# Nanobody substitutions against a bacterial DUF559 domain-containing protein

Target sequence: MANEDEISRQTREMLIENARRMRKTPTAAEALLWELLRAKQLMGFKFRRQHIIRTFIVDFYCPACKLVVEIDGPIHKRQMDYDREREANLCAMGYQILRFSNQAVINDIGDVISKISSALFKIWVAKIS

Starting nanobody, numbered sequentially along the chain: QVQLQESGGGLVQAGGSLRLSCAASAANFRSYGMGWYRQAPGKERAAAAAAIFGDYTEAADSVKGRFTISRDNAKNTVYLQMNSLKPEDTAVYYCAARRADNLDLAYWGQGTQVTVSS

Predicted structure:
């Protein structure tokens, strides 16, 4: 437990630096989507970008809904195994994940926002019941 | 803290219309998402019928196109316009209020009965 805390601290510091760098150099798709999610402008929900969950950095995250939104880039075989394991871990921790291609964000941002809004809404209404 | 009071329920023939109102006692009414939930006879839990959050609205698939939720922030009131009513819409309708930053805390009204006869 004590050794795990120290290793976790070092890993955490590296994750923080990586997340900070990624926020400074967003892709075009990330920048476009962030401009529509930031400042609680989507239904009043707070989103964070390049947010750290355990050992993973996720593109966008809504804490209130435990909703992760990811923009997928090109994938190699090794990345597919990592992505599958990462998604399984996030799901096991109770996160809901939405994935969009770069092209969907760039060329069909209205549909992307509509799908995010619908997911937020369904989570919001389900929590009452 | 928020107190909610529903009104406008009653008995209506199938195909008819009703408008439900929910008056809220909240100083910061605009900050709340508002929802209508209904509990059908014999059901253990209420289910969402419609909800409004800021300018965004959505209705459950079973009532889409027939039910419209709206709000008047000046009157601290949310409405549910129910058209083309069916017997399966018979339920106690509850108004609920909840903020985006605390989904675990909801305020509920006492409910209003809607009965749709064939």
């Amino acid at each position: 437990m004590a050794n795990e805390d120290e290793i976790s601290r070092q890993t955490r510091e590296m994750l923080i630096e990586n997340a900070r760098r990624m926020r400074k150099t967003p892709t075009a798709a990330e920048a476009l989507l962030w401009e529509l999610l930031r400042a609680k402008q989507l239904m009043g929900f707070k989103f964070r970008r390049q947010h750290i969950i355990r050992t993973f950095i996720v593109d966008f995250y809504c804490p209130a809904c435990k909703l992760v939104v990811e923009i997928d880039g090109p994938i190699h075989k090794r990345q597919m195994d990592y992505d599958r394991e990462r998604e399984a871990n996030l799901c096991a921790m109770g996160y809901q994940i939405l994935r969009f291609s770069n092209q969907a964000v760039i060329n069909d941002i209205g549909d992307v926002i509509s799908k995010i809004s619908s997911a937020l809404f369904k989570i919001w209404v389900a929590k009452i019941s | 803290q928020v107190q909610l009071q529903e009104s406008g329920g009653g008995l209506v023939q199938a195909g008819g219309s009703l408008r439900l109102s929910c008056a809220a006692s909240a100083a910061n009414f605009r900050s709340y998402g508002m929802g209508w939930y209904r509990q059908a006879p014999g059901k253990e839990r209420a289910a969402a019928a419609a909800a409004i959050f800021g300018d965004y609205t959505e209705a459950a698939d079973s009532v889409k196109g027939r039910f419209t939720i709206s709000r008047d922030n000046a009157k601290n009131t949310v409405y549910l316009q129910m058209n083309s009513l069916k017997p399966e819409d018979t339920a106690v309708y509850y108004c609920a209020a909840r903020r985006a930053d605390n989904l675990d805390l909801a305020y509920w009204g006492q409910g209003t009965q809607v009965t749709v006869s064939s």

All structures and binding outcomes here were computed predictions, and none was measured in an assay.

## The CDR loops around target W124

In the G33M+M34V+A51V+Y56H variant, the interaction with the target was predicted to be weaker than in the starting design. Binder A51 had rested on target F121 and W124, and Y56 on M43, S117 and F121, while G33 and M34 only grazed W124. The candidate had no reliable pose. Crowding near W124 was a possible cause, but no single substitution could be blamed.

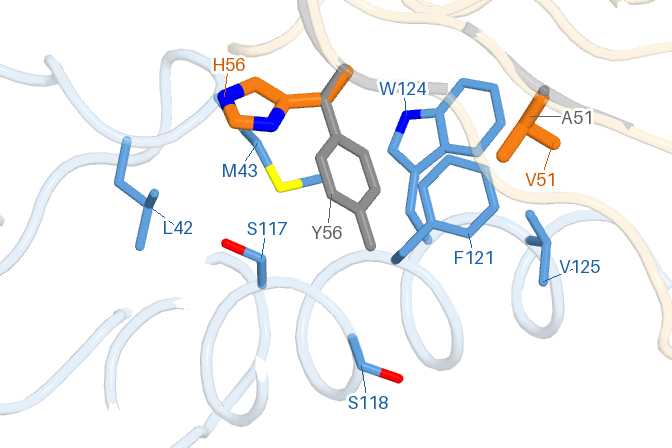
Y56H and A51V laid onto the earlier pose near target M43, F121 and W124, with old side chains gray, new ones orange and target residues blue. In every panel, a dashed line is a polar contact in that particular model; only those that persist from model to model count as bonds in the text.

For F53L+R98M, predicted binding improved, and this candidate became the current lead. In CDR2, L53 kept phenylalanine's contacts with target M43 and W124 and added F45 and F121, suggesting a closer fit to this hydrophobic patch. In CDR3, M98 lay against target W124 and I128 as arginine had, added K127, and made a backbone hydrogen bond with W124. The two contributions could not be separated here.

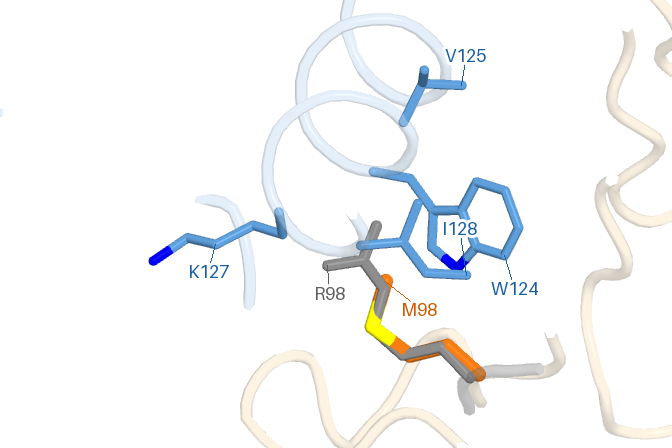
R98M beside target W124, V125, K127 and I128.

With R30S in place, the binder was expected to bind about as well as the current lead, which was kept. Neither side chain at this CDR1 position touched the target consistently. Elsewhere, binder R45 gained a hydrogen bond to the target S129 backbone and M98 lost its bond with W124.

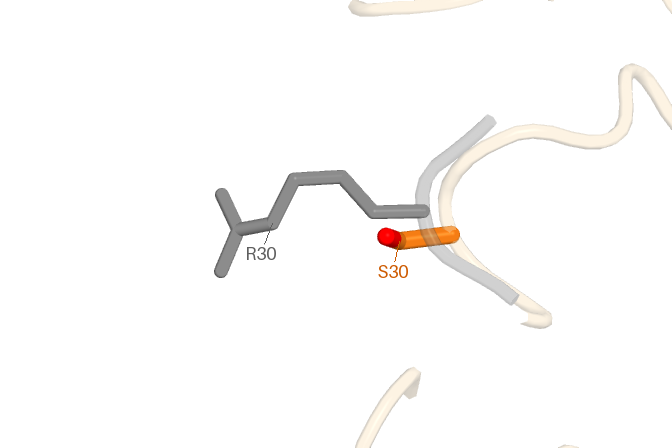
R30S, with no target residue close enough to be drawn.

## CDR2 beside target M43

In the L53Y+L103W variant, the modelled interaction was weakened, and neither substitution was kept. Y53 retained only target M43 of leucine's partners. In CDR3, W103 lay on target F45 and W124, whereas L103 had touched K127. Binder M98 also lost its K127 contact and its hydrogen bond with W124. The larger rings may have fitted poorly around W124.

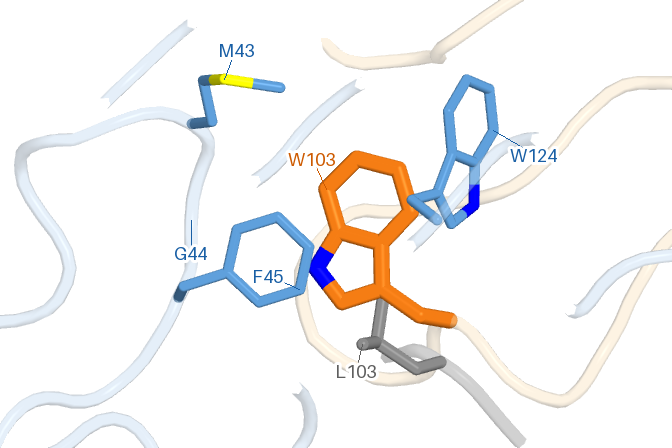
L103W near target M43, G44, F45 and W124, with the old binder laid onto the new pose.

For I52N+Y56N, predicted binding fell far below the current lead, with no dependable pose. In CDR2, I52 had only brushed target F121 and W124, but Y56 had covered M43, S117 and F121. Small polar amides probably suited this largely hydrophobic surface poorly, although either substitution could have been responsible.

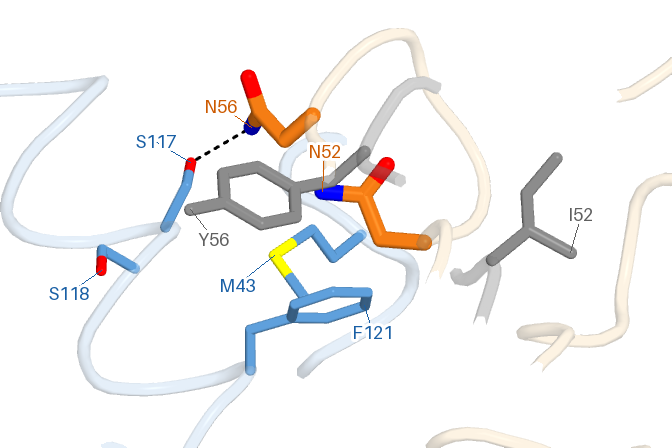
Y56N and I52N near target M43, S117, S118 and F121.

With L53Y alone in place, the binder was expected to bind worse, and leucine stayed. Tyrosine touched target M43 and W124 but gave up F45 and F121. Binder M98 lost the same interactions as in the L53Y+L103W candidate, so that disruption did not require W103. The hydroxyl-bearing ring seemed a poorer match for the patch.

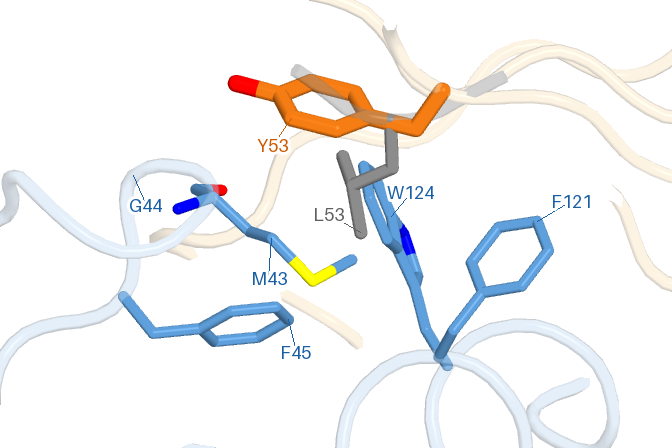
L53Y among target M43, G44, F45, F121 and W124.

## CDR3 and the neighbouring loops

In the L105T variant, the predicted interaction was strengthened, making it the current lead. Neither leucine nor threonine at this CDR3 position made a lasting target contact, so the contacts did not explain the gain.

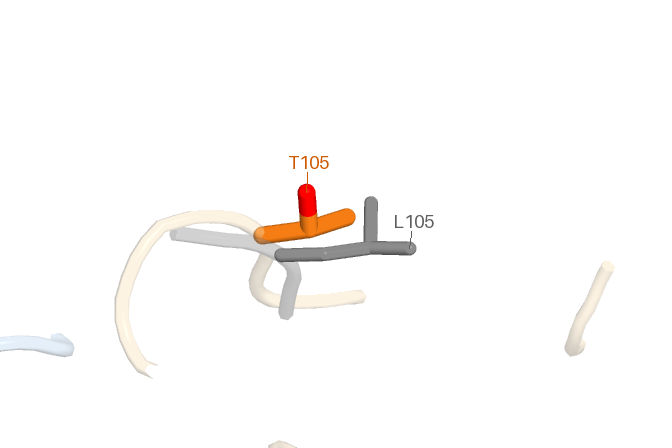
L105T, with no target residue within drawing distance.

For N28T+E58G+M98R+A100N, computed binding improved, and all four substitutions were carried forward. The restored R98 hydrogen-bonded to the backbone of target W124 and K127 and lay against both, giving up methionine's contact with I128. Binder D104 gained a salt bridge to target K127, while D101 lost one to K40. N100 touched target G44 and F45 as alanine had, G58 largely released F121, and position 28 stayed out of contact. Arginine's hydrogen bonds may have helped, but their effect was not isolated.

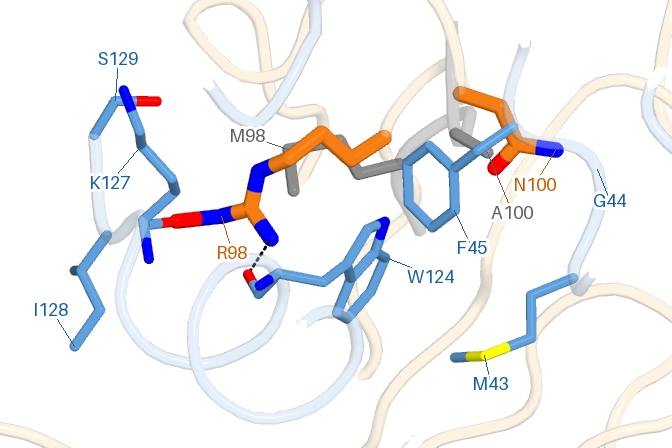
M98R and A100N near target G44, F45, W124 and K127.

With G35F+G58D in place, the binder was expected to bind far worse and had no trustworthy pose. The CDR1 glycine had sat at the edge of target W124, and the CDR2 glycine at the edge of F121. A bulky ring may have lacked room, or a carboxylate may have been unwelcome beside F121. Both glycines stayed.

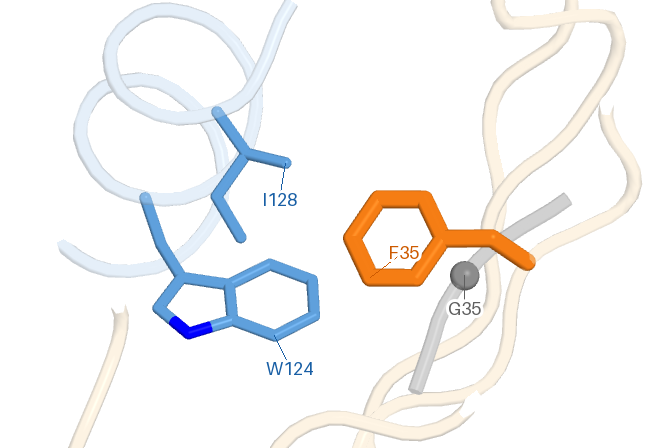
G35F near target W124 and I128.

In the G33W+R98Y variant, the modelled interaction was greatly weakened, leaving no reliable pose and no change of lead. The pair put a large ring where binder G33 had skimmed target W124 and removed the arginine that bonded to the W124 and K127 backbone. Both candidates that enlarged G33 lost their pose, which hinted at limited space, though both carried other substitutions.

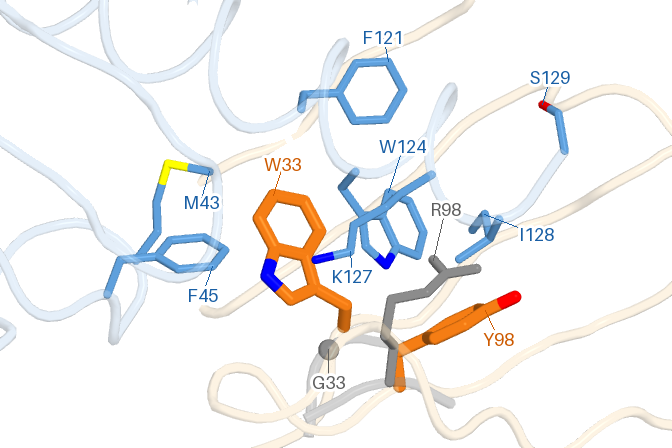
R98Y and G33W near target F45, F121, W124 and K127.

For N100P+A106D, predicted binding dropped far below the current lead, which stood. In CDR3, P100 kept asparagine's contacts with target G44 and F45. D106 grazed target K127, whereas alanine had grazed S129. The salt bridge from binder D104 to K127 disappeared, as did the A48 contact with target V125 and the A51 contact with W124, although D101 regained K40. Proline's rigidity or the added negative charge may have disturbed the loop.

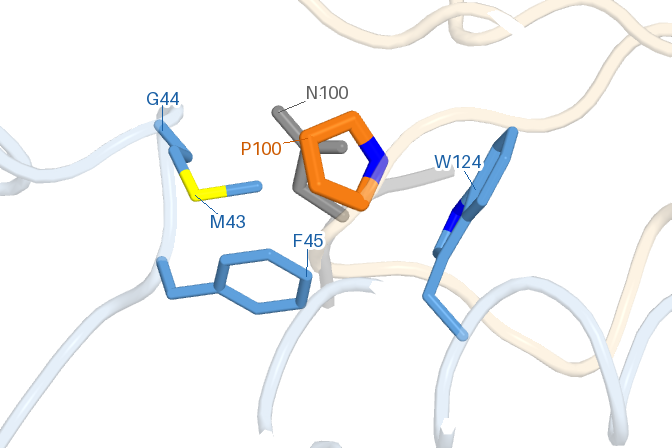
N100P beside target M43, G44, F45 and W124.

## Binder position 53 and the hydrophobic patch

With L53F in place, the binder was expected to bind worse, so the reversion was dropped. Phenylalanine kept the current lead's contacts with target M43, F45 and W124 and even added F121. The contacts did not explain the loss, but as with tyrosine, a flat ring may have fitted less comfortably than branched leucine.

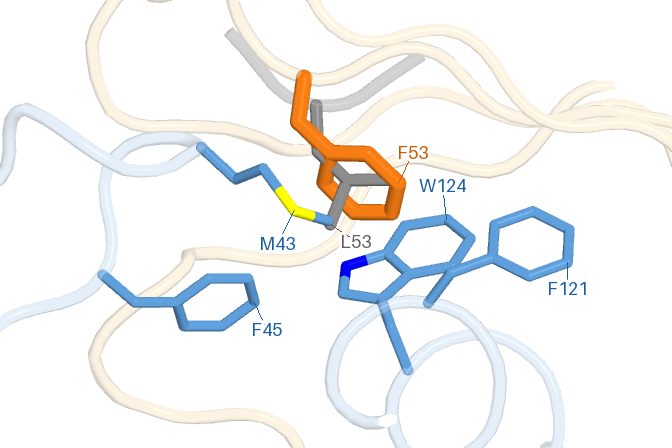
L53F among target M43, F45, F121 and W124.

In the L53A variant, the predicted interaction was weakened, and leucine again stayed. Alanine lost target F45 and W124 and hardly reached M43 and G44. Binder A50 took over F121 and W124 from A51, and A48 lost target V125. Taken with the aromatic candidates, this suggested that the patch preferred a medium-sized aliphatic side chain.

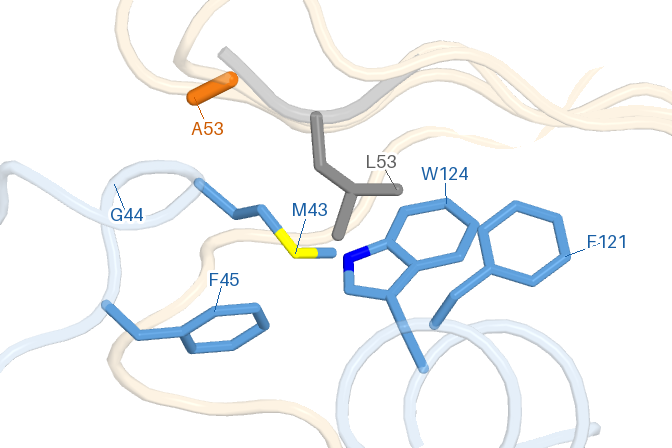
L53A near target M43, G44, F45, F121 and W124.

## CDR3 along the target helix at W124 and K127

For R98L, computed binding weakened relative to the current lead, and arginine was retained. Leucine still lay on target W124 and K127 and added I128, but both hydrogen bonds to the target backbone vanished, along with the salt bridge from binder D104 to K127. Hydrophobic contact apparently did not make up for these polar interactions.

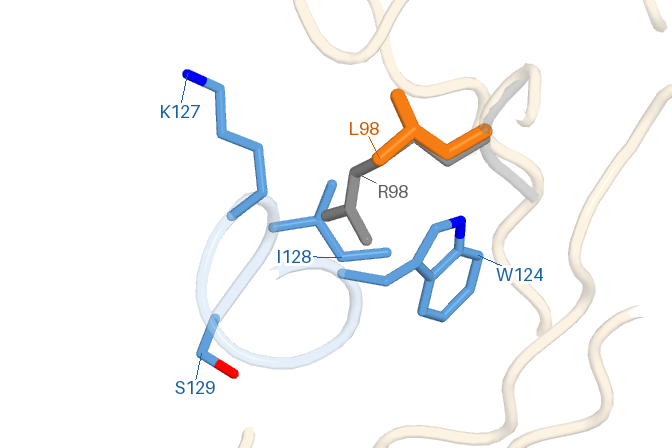
R98L beside target W124, K127, I128 and S129.

With L103I in place, the binder was expected to bind better, and it became the current lead. Isoleucine kept leucine's contacts with target A64, W124 and K127 and also reached C65. Framework residue Y37 gained target W124, while binder N100 lost target F45. Moving the branch nearer the backbone seemed to fit this recess better at the same side-chain volume.

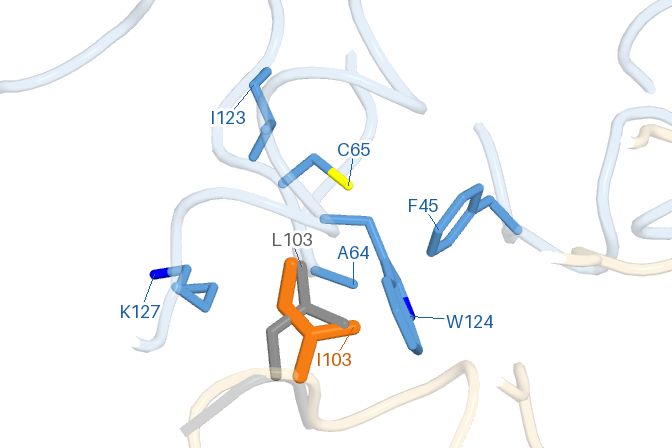
L103I among target F45, A64, C65, W124 and K127.

In the R98I variant, the modelled interaction was greatly weakened, and the candidate was set aside. The pose shifted: isoleucine touched target W124 and I128 but lost K127 and arginine's hydrogen bond to the W124 backbone. Framework Y37 and A48 lost their interactions with target V125, and new hydrogen bonds from binder Y37 and Y56 to the backbone of target I128 and S114 did not compensate. Like leucine, isoleucine probably lacked the reach and hydrogen-bonding ability useful here.

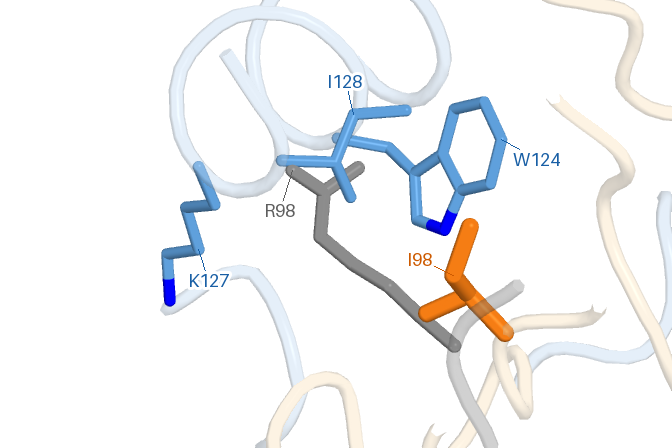
R98I beside target W124, K127 and I128.

## The whole interface

The best design carried N28T+F53L+E58G+A100N+L103I+L105T, with R98 restored. It had a confidently modelled interface and was predicted to bind far better than the starting nanobody.

Final sequence: QVQLQESGGGLVQAGGSLRLSCAASAATFRSYGMGWYRQAPGKERAAAAAAILGDYTGAADSVKGRFTISRDNAKNTVYLQMNSLKPEDTAVYYCAARRNDNIDTAYWGQGTQVTVSS

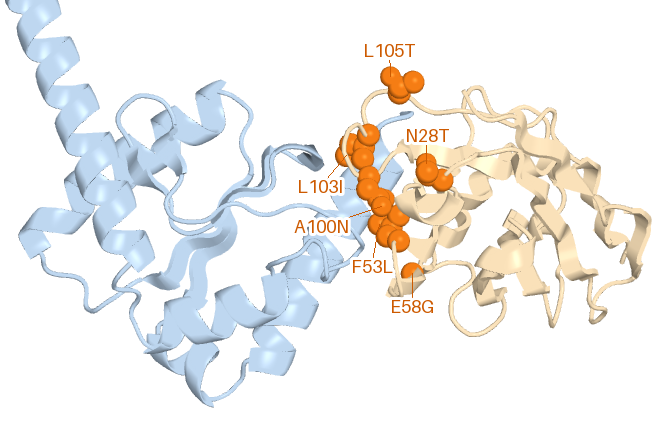
The final complex, with the target pale blue, the binder pale orange and side chains that differ from the start as orange spheres.

The predictions favored a mostly hydrophobic surface built around target W124. In CDR2, leucine at binder position 53 covered target M43, F45, F121 and W124 and outperformed phenylalanine, tyrosine and alanine. Beside it, small A51 lay on F121 and W124, and aromatic Y56 on M43, S117 and F121. Framework Y37, A48 and W108 together covered target V125 and I128.

In CDR3, the predictions favored isoleucine at 103, against target A64, C65, W124 and K127. They preferred long, hydrogen-bonding arginine at 98 over leucine and especially isoleucine, although methionine had served in an earlier lead. Acidic D104 paired with target K127, and threonine was favored at 105 for reasons the contacts left open.

The predictions argued against enlarging binder G33 or G35, replacing Y56 with a smaller polar residue, and combining P100 with D106. Those warnings all came from combined substitutions, so they were less certain for any single position.